# Minibinder replacements against a Phytophthora cactorum DNA ligase family protein

The target was the ATP-dependent DNA ligase family profile domain-containing protein from Phytophthora cactorum.

Target sequence: MLAQLDGNGGVRLATRRLHDIPGFEAVKAALLRMFHESDMTTLTIDGELYLNGISLQTISSIVRSTSISEQVKEKLAFHVFDCFDVNDPQMNFATRYPLLRTFVRSAQSIDGGQRIRRHSL

Starting binder sequence: MRRRRRRRRYFRSLFVFLVPADEEERYRRAEEYEEFIRRLAREEGYRARIKDVWFNGDVLVIEVEFVR

The predicted pose of the binder on its target:
Amino acid sequence: MLAQLDGNGGVRLATRRLHDIPGFEAVKAALLRMFHESDMTTLTIDGELYLNGISLQTISSIVRSTSISEQVKEKLAFHVFDCFDVNDPQMNFATRYPLLRTFVRSAQSIDGGQRIRRHSL
Amino acid sequence: MRRRRRRRRYFRSLFVFLVPADEEERYRRAEEYEEFIRRLAREEGYRARIKDVWFNGDVLVIEVEFVR
Repeated sequence: MLAQLDGNGGVRLATRRLHDIPGFEAVKAALLRMFHESDMTTLTIDGELYLNGISLQTISSIVRSTSISEQVKEKLAFHVFDCFDVNDPQMNFATRYPLLRTFVRSAQSIDGGQRIRRHSL
Repeated sequence: MRRRRRRRRYFRSLFVFLVPADEEERYRRAEEYEEFIRRLAREEGYRARIKDVWFNGDVLVIEVEFVR
């Protein structure tokens, strides 16, 4: 599954064959914020959707369904494992991974977000 | 006999989860999602090493190293 800016102020989710994936509005909103905060407007995010306790075959059915509620779709995790930039398509993985990490971290904070402290440790 | 860690096969990944605004609930969700990643790794024949965990607004980000 690919995620990228759609040119209309939103985020497009698509299959690798570039077929649009409907719904996932909360996931799209979170990704849109990350695109804006990172200013990586030409980046395409390569990932996969998972739900805790659900098989990959069941997840594929959920992703393609138009009848399943957004509340169910929002429980899927978005696993990101790569990215590419149309302006630099030959970028190697050693460069792409730090870029991806920066994308998800939020560039507007010194700490890039709130780190989790383990009270019970 | 000594094992060298740099001989292990591994790759890094980032998991992005939506989490609720409620502080207590989002920490509970973080624990659930870490367990999910470890289960996913075991099903695929990997160990999961959690490298970093943080909130970014309404999402939780988990950086993990999968090791075989």

All structures and binding effects described here were computed, not measured.

## The binder's helix and strand faces

The first design made the replacement F36→V in the binder's helix, where the phenylalanine had rested against target Y50, L51 and N52. Binding was predicted to stay about the same, and the starting binder remained the parent sequence. Valine reached only N52, suggesting that the ring's other contacts added little.

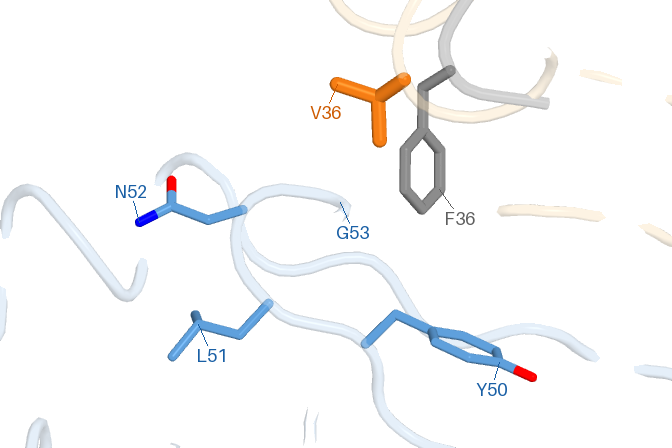
F36→V beside target Y50, L51 and N52, with the old side chain gray, the new one orange and target residues blue. Only one of the repeated predictions is pictured each time, with dashes for its possible hydrogen bonds; only those that persist from model to model count as bonds in the text.

D52→L removed a carboxylate in the binder's second strand that formed salt bridges with target R101 and R115. It was predicted to weaken binding and was dropped. No reliable pose emerged, plausibly because leucine could not balance the arginines' charge.

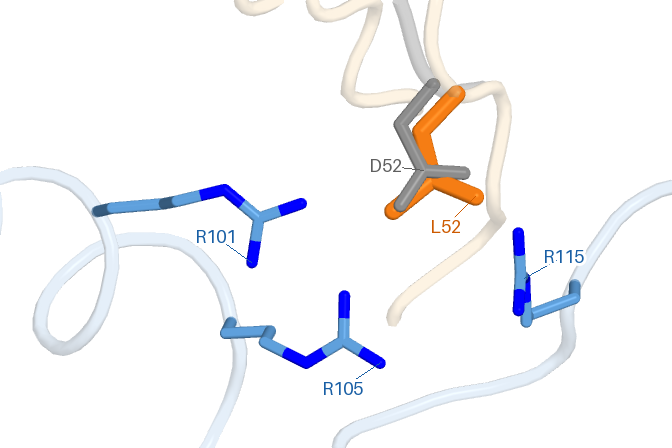
D52→L, overlaid on the earlier pose, with target R101, R105 and R115.

In the first strand, L14→A shortened a side chain lying against target V80, Y97, L100, R101 and V104, while its backbone hydrogen-bonded to V80. This design was predicted to bind worse and was set aside. Its placement was uncertain, but a methyl group probably left this largely hydrophobic site underfilled.

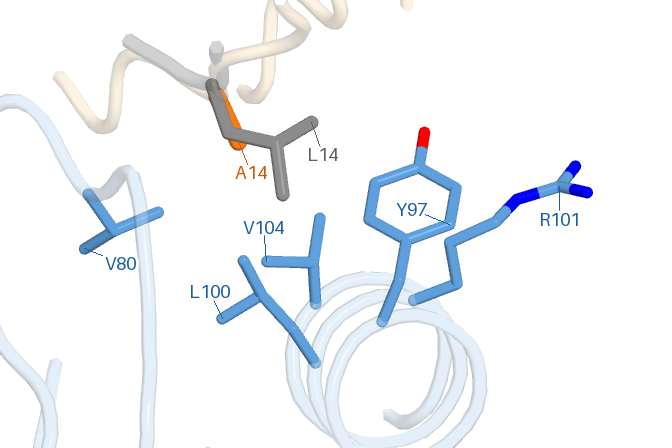
L14→A among target V80, Y97, L100, R101 and V104.

F17→I + D58→V changed a first-strand residue touching target A77 and a loop residue salt-bridged to target R33. Predicted binding was essentially unchanged, so the parent sequence stayed. I17 still met A77, and V58 lay against target A30, R33 and A107, while binder N56 lost its hydrogen bonds to R33. Gains and losses may have cancelled.

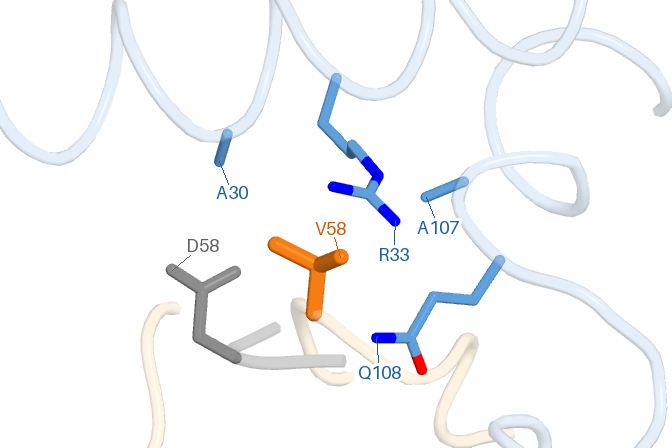
D58→V with target A30, R33, A107 and Q108.

The third strand's E63 had a hydrogen bond to target Y97 and a salt bridge to target R101. E63→L was predicted to destabilize the complex and was not kept. The binder could not be placed with confidence, but leucine can make neither interaction, which likely explains the loss.

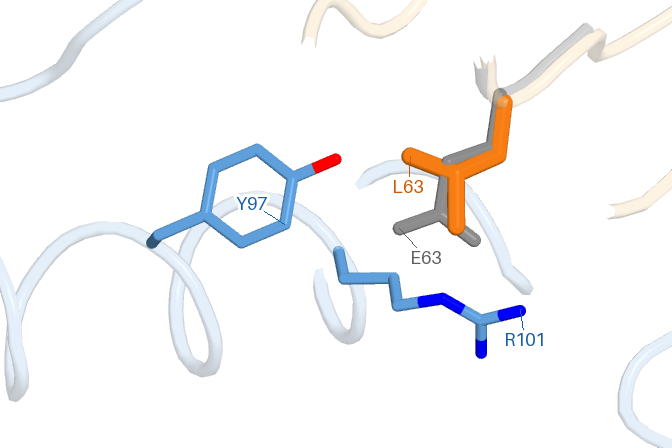
E63→L, overlaid on the earlier pose, with target Y97 and R101.

## Strand pairing and the flanking residues

F15→L + V59→K altered a first-strand ring touching target Y50 and H79 and a third-strand valine touching target M34. Weaker binding was predicted, and the pair was discarded. No dependable pose was found. Reduced aromatic contact or a charge beside methionine could each have been responsible.

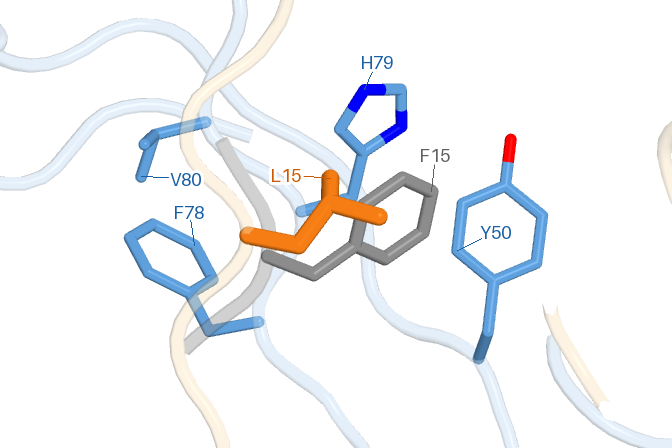
F15→L, overlaid on the earlier pose, with target Y50, F78, H79 and V80.

V16→L lengthened a first-strand residue whose only steady contact had been a backbone hydrogen bond to target F78. The replacement was predicted to strengthen binding greatly, and this design became the parent sequence. Leucine kept that bond and reached target M34, F78, V80 and V104, apparently filling hydrophobic space that valine had left open.

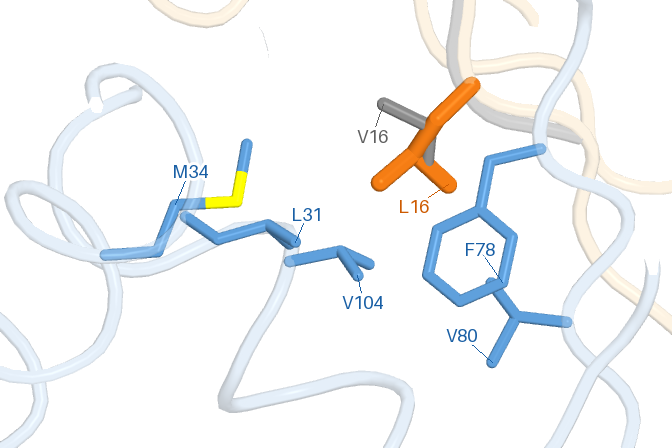
V16→L with target L31, M34, F78, V80 and V104.

In R4→P + F55→R, the loop arginine had no lasting target contact, whereas the second-strand phenylalanine covered target I116 and made a backbone hydrogen bond to target Q114. The design was predicted to bind worse and went no further. P4 made no steady contact, and R55 only grazed target S109 and Q114. Losing the F55 interactions was a likely cause, though the pair did not isolate it.

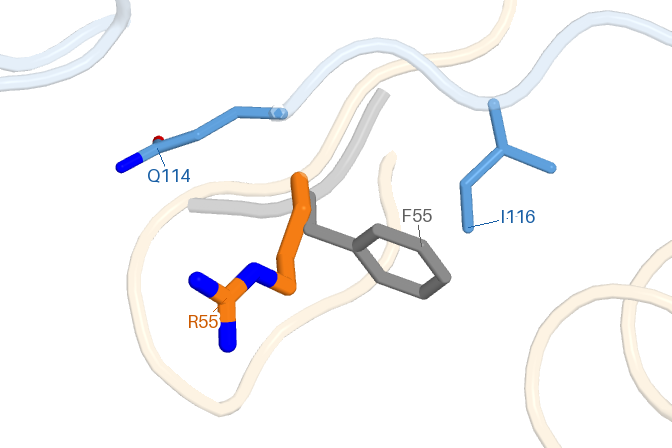
F55→R near target Q114 and I116.

R12→H + D52→V replaced a first-strand arginine lying on target Y97 and the aspartate that now bridged target R101, R105 and R115. The prediction was a strongly destabilized complex, so neither was retained. There was no trustworthy pose. As with D52→L, the arginines had lost an acidic partner, although H12 may also have contributed.

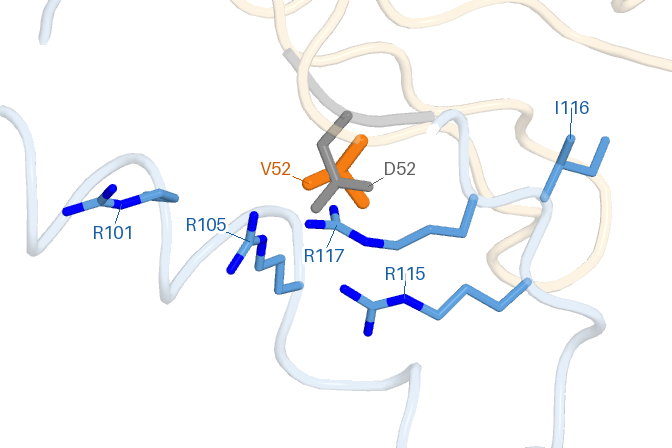
D52→V with target R101, R105, R115, I116 and R117.

R12→M + E32→Q changed the same Y97 contact along with a helix glutamate that just brushed target N52. This pair was predicted to weaken binding and was left behind. M12 still touched Y97, Q32 made no steady contact, and binder M1 and S13 lost contacts with target Y50 and F81, respectively. These small changes gave no clear explanation.

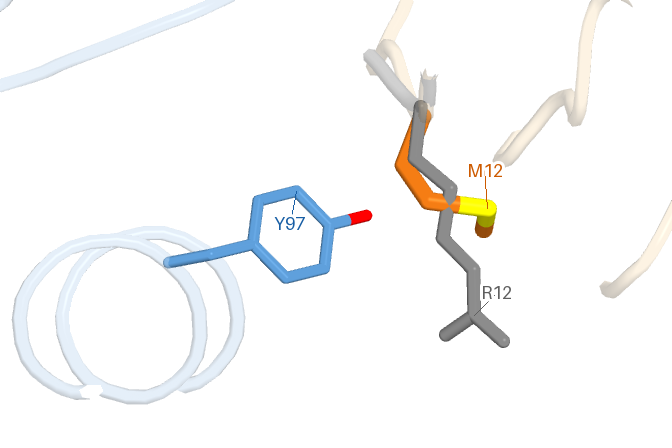
R12→M beside target Y97.

## The hydrophobic face and the N-terminal loop

L18→P replaced a first-strand leucine that met target A26, V27 and E74. Far weaker binding was predicted, and the parent sequence stood. No convincing pose resulted. Proline lacks a backbone NH and restricts the chain, so it may have distorted the strand as well as removing leucine's contacts.

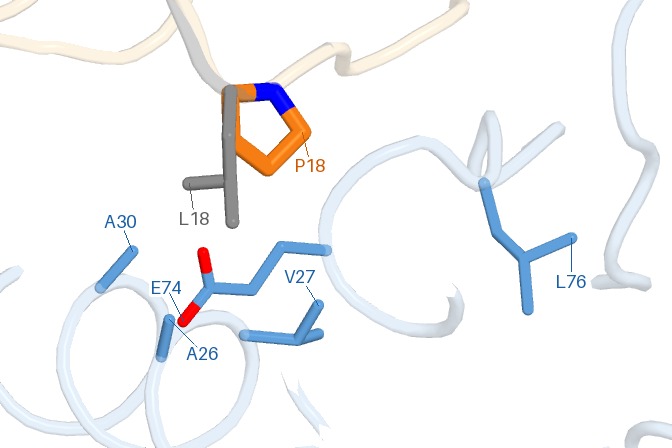
L18→P, overlaid on the earlier pose, with target A26, V27, A30, E74 and L76.

L40→I + V61→Y changed a helix residue touching target Y50 and a third-strand residue touching target V104. The design was predicted to bind much worse and was abandoned. Its pose was unresolved. Tyrosine may have crowded the interface, or the β-branched isoleucine may have suited the helix poorly.

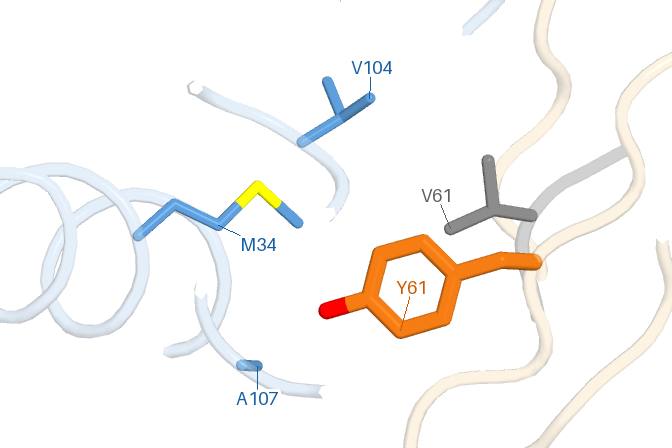
V61→Y with target M34, V104 and A107.

L16→W + W54→K altered the leucine against target M34, F78, V80 and V104, and a second-strand tryptophan against target V104, R105 and R115. Together they were predicted to destabilize the complex severely and were rejected. The binder had no well-defined placement. Tryptophan was possibly too large at position 16, and lysine put positive charge near target arginines, but the effects could not be separated.

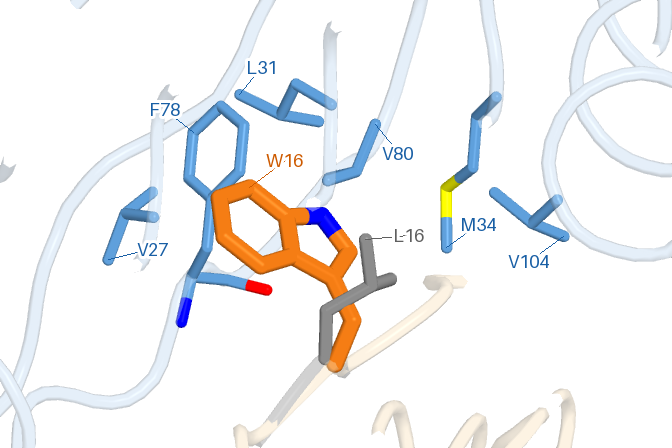
L16→W, overlaid on the earlier pose, with target V27, L31, M34, F78, V80 and V104.

R7→E reversed the charge of a loop residue with no steady target contact. It was predicted to weaken binding and was not carried forward. E7 made no lasting contact either, and binder S13 no longer touched target F81. The contacts did not adequately explain the result.

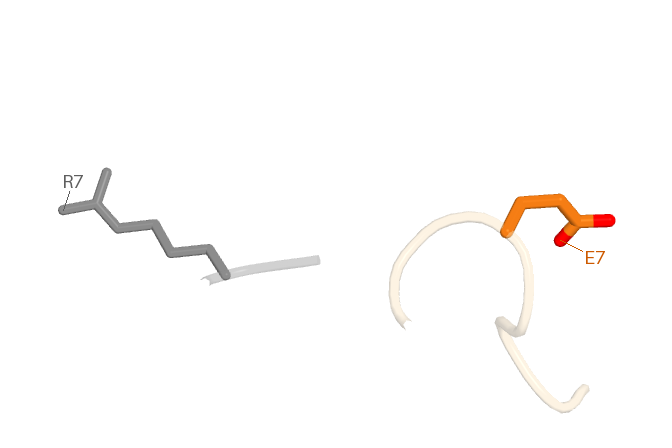
R7→E, with the old binder overlaid on the new pose and no target residue close enough to draw.

L14→F + L16→I changed two leucines on one face of the first strand. L14 had touched target Y97, L100 and V104, and L16 had touched target M34, F78, V80 and V104. The pair was predicted to stabilize the complex and became the parent sequence. Both backbone hydrogen bonds survived, F14 also reached target R101, and I16 packed only against F78. Elsewhere, binder E63 gained a salt bridge to target R105, while binder D52 lost its bridge to R101. A larger ring beside a more compact neighbor may have fitted the shared surface better, though neither replacement was tested alone.

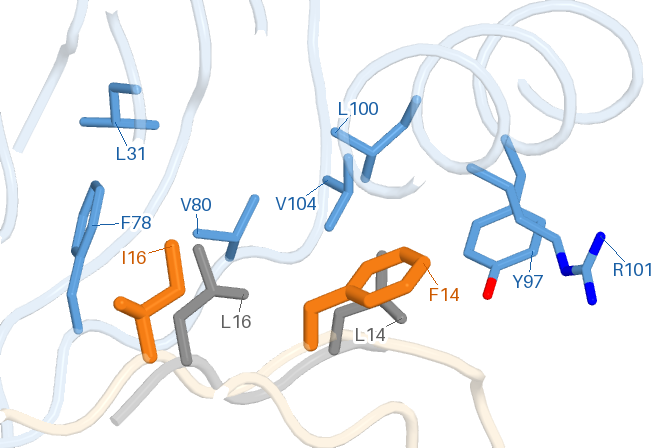
L14→F + L16→I with target L31, F78, V80, Y97, L100, R101 and V104.

## Around target I116 and F81

F55→R was then made alone, removing the ring that lay on target I116. Predicted binding was worse, so phenylalanine stayed. Arginine only skimmed target D111 and Q114, and binder Y27 also lost contact with I116. Both designs containing R55 were thus consistent with a preference for hydrophobic cover here.

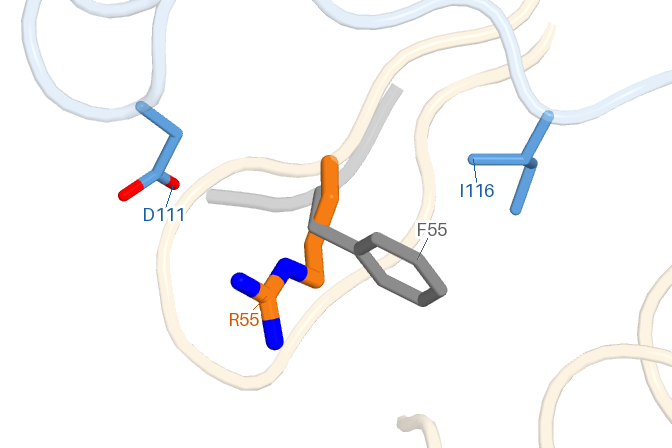
F55→R with target D111 and I116.

F11→A + Y27→P replaced a first-strand ring in glancing contact with target H79 and a helix tyrosine resting on target I116. The design was predicted to bind worse and was not adopted. A11 made no steady contact and P27 still touched I116, but the pose shifted and binder E63 lost its salt bridges to target R101 and R105. Proline may have disturbed the helix, though A11 could have shared responsibility.

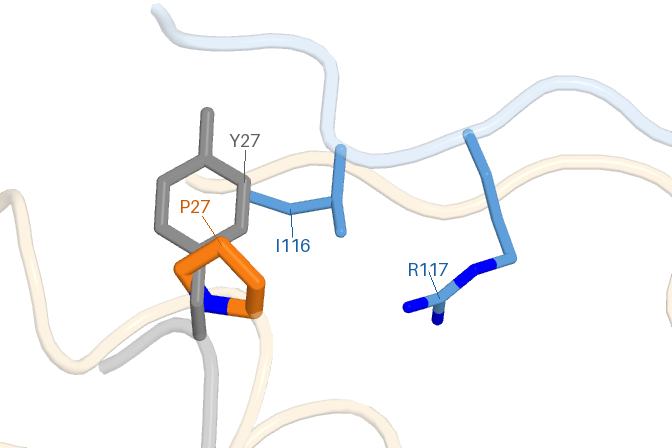
Y27→P near target I116 and R117, with the old binder overlaid on the new pose.

R3→G + R4→P replaced two loop arginines, neither in steady contact with the target. This design was predicted to strengthen binding and was kept. The G3 backbone hydrogen-bonded to target E48, and P4 settled against target F81. Since P4 had made no such contact when paired with F55→R, flexible glycine may have helped position it, although the parent sequence had also changed.

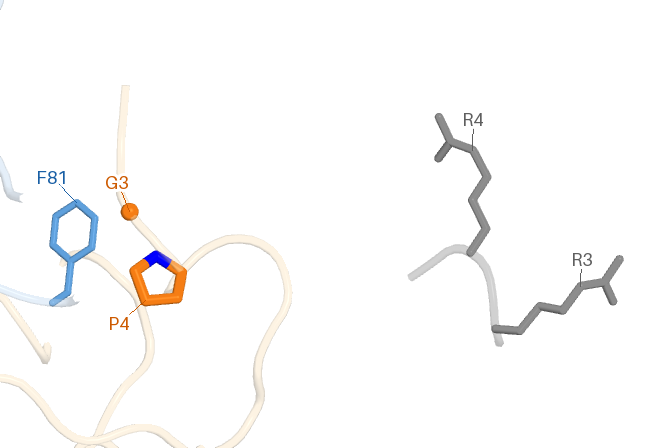
R3→G + R4→P near target F81, with the old binder overlaid on the new pose.

## The resulting interface

The best design overall carried R3→G + R4→P + L14→F + V16→I, with position 16 having passed through leucine. It was predicted to bind far better than the starting binder, with a confidently modelled interface.

Final binder sequence: MRGPRRRRRYFRSFFIFLVPADEEERYRRAEEYEEFIRRLAREEGYRARIKDVWFNGDVLVIEVEFVR

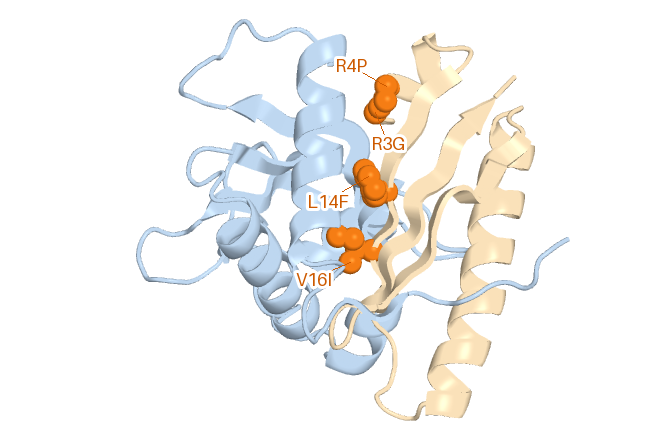
The final complex, with the target pale blue, the binder pale orange and side chains that differ from the start as orange spheres.

The predictions favored a binder that paired its backbone with two stretches of the target: binder positions 14 and 16 with target V80 and F78, and binder positions 53 and 55 with target I116 and Q114. They favored a large hydrophobic side chain at 14, against target Y97, L100 and V104, and a medium aliphatic one at 16, either leucine or, alongside F14, isoleucine. Leucine at 18 and a ring at 55 covering target I116 were also preferred.

Acidic residues at binder 52 and 63 suited the target's R101, R105 and R115, and the glycine–proline pair at 3 and 4 suited target E48 and F81. Binder position 36 tolerated a smaller side chain.

The predictions argued against alanine at 14, proline at 18, arginine at 55, glutamate at 7 and hydrophobic replacements for either acid. Tryptophan at 16, lysine at 54 or 59, tyrosine at 61 and proline at 27 also appeared unfavorable, though each was seen only in combination.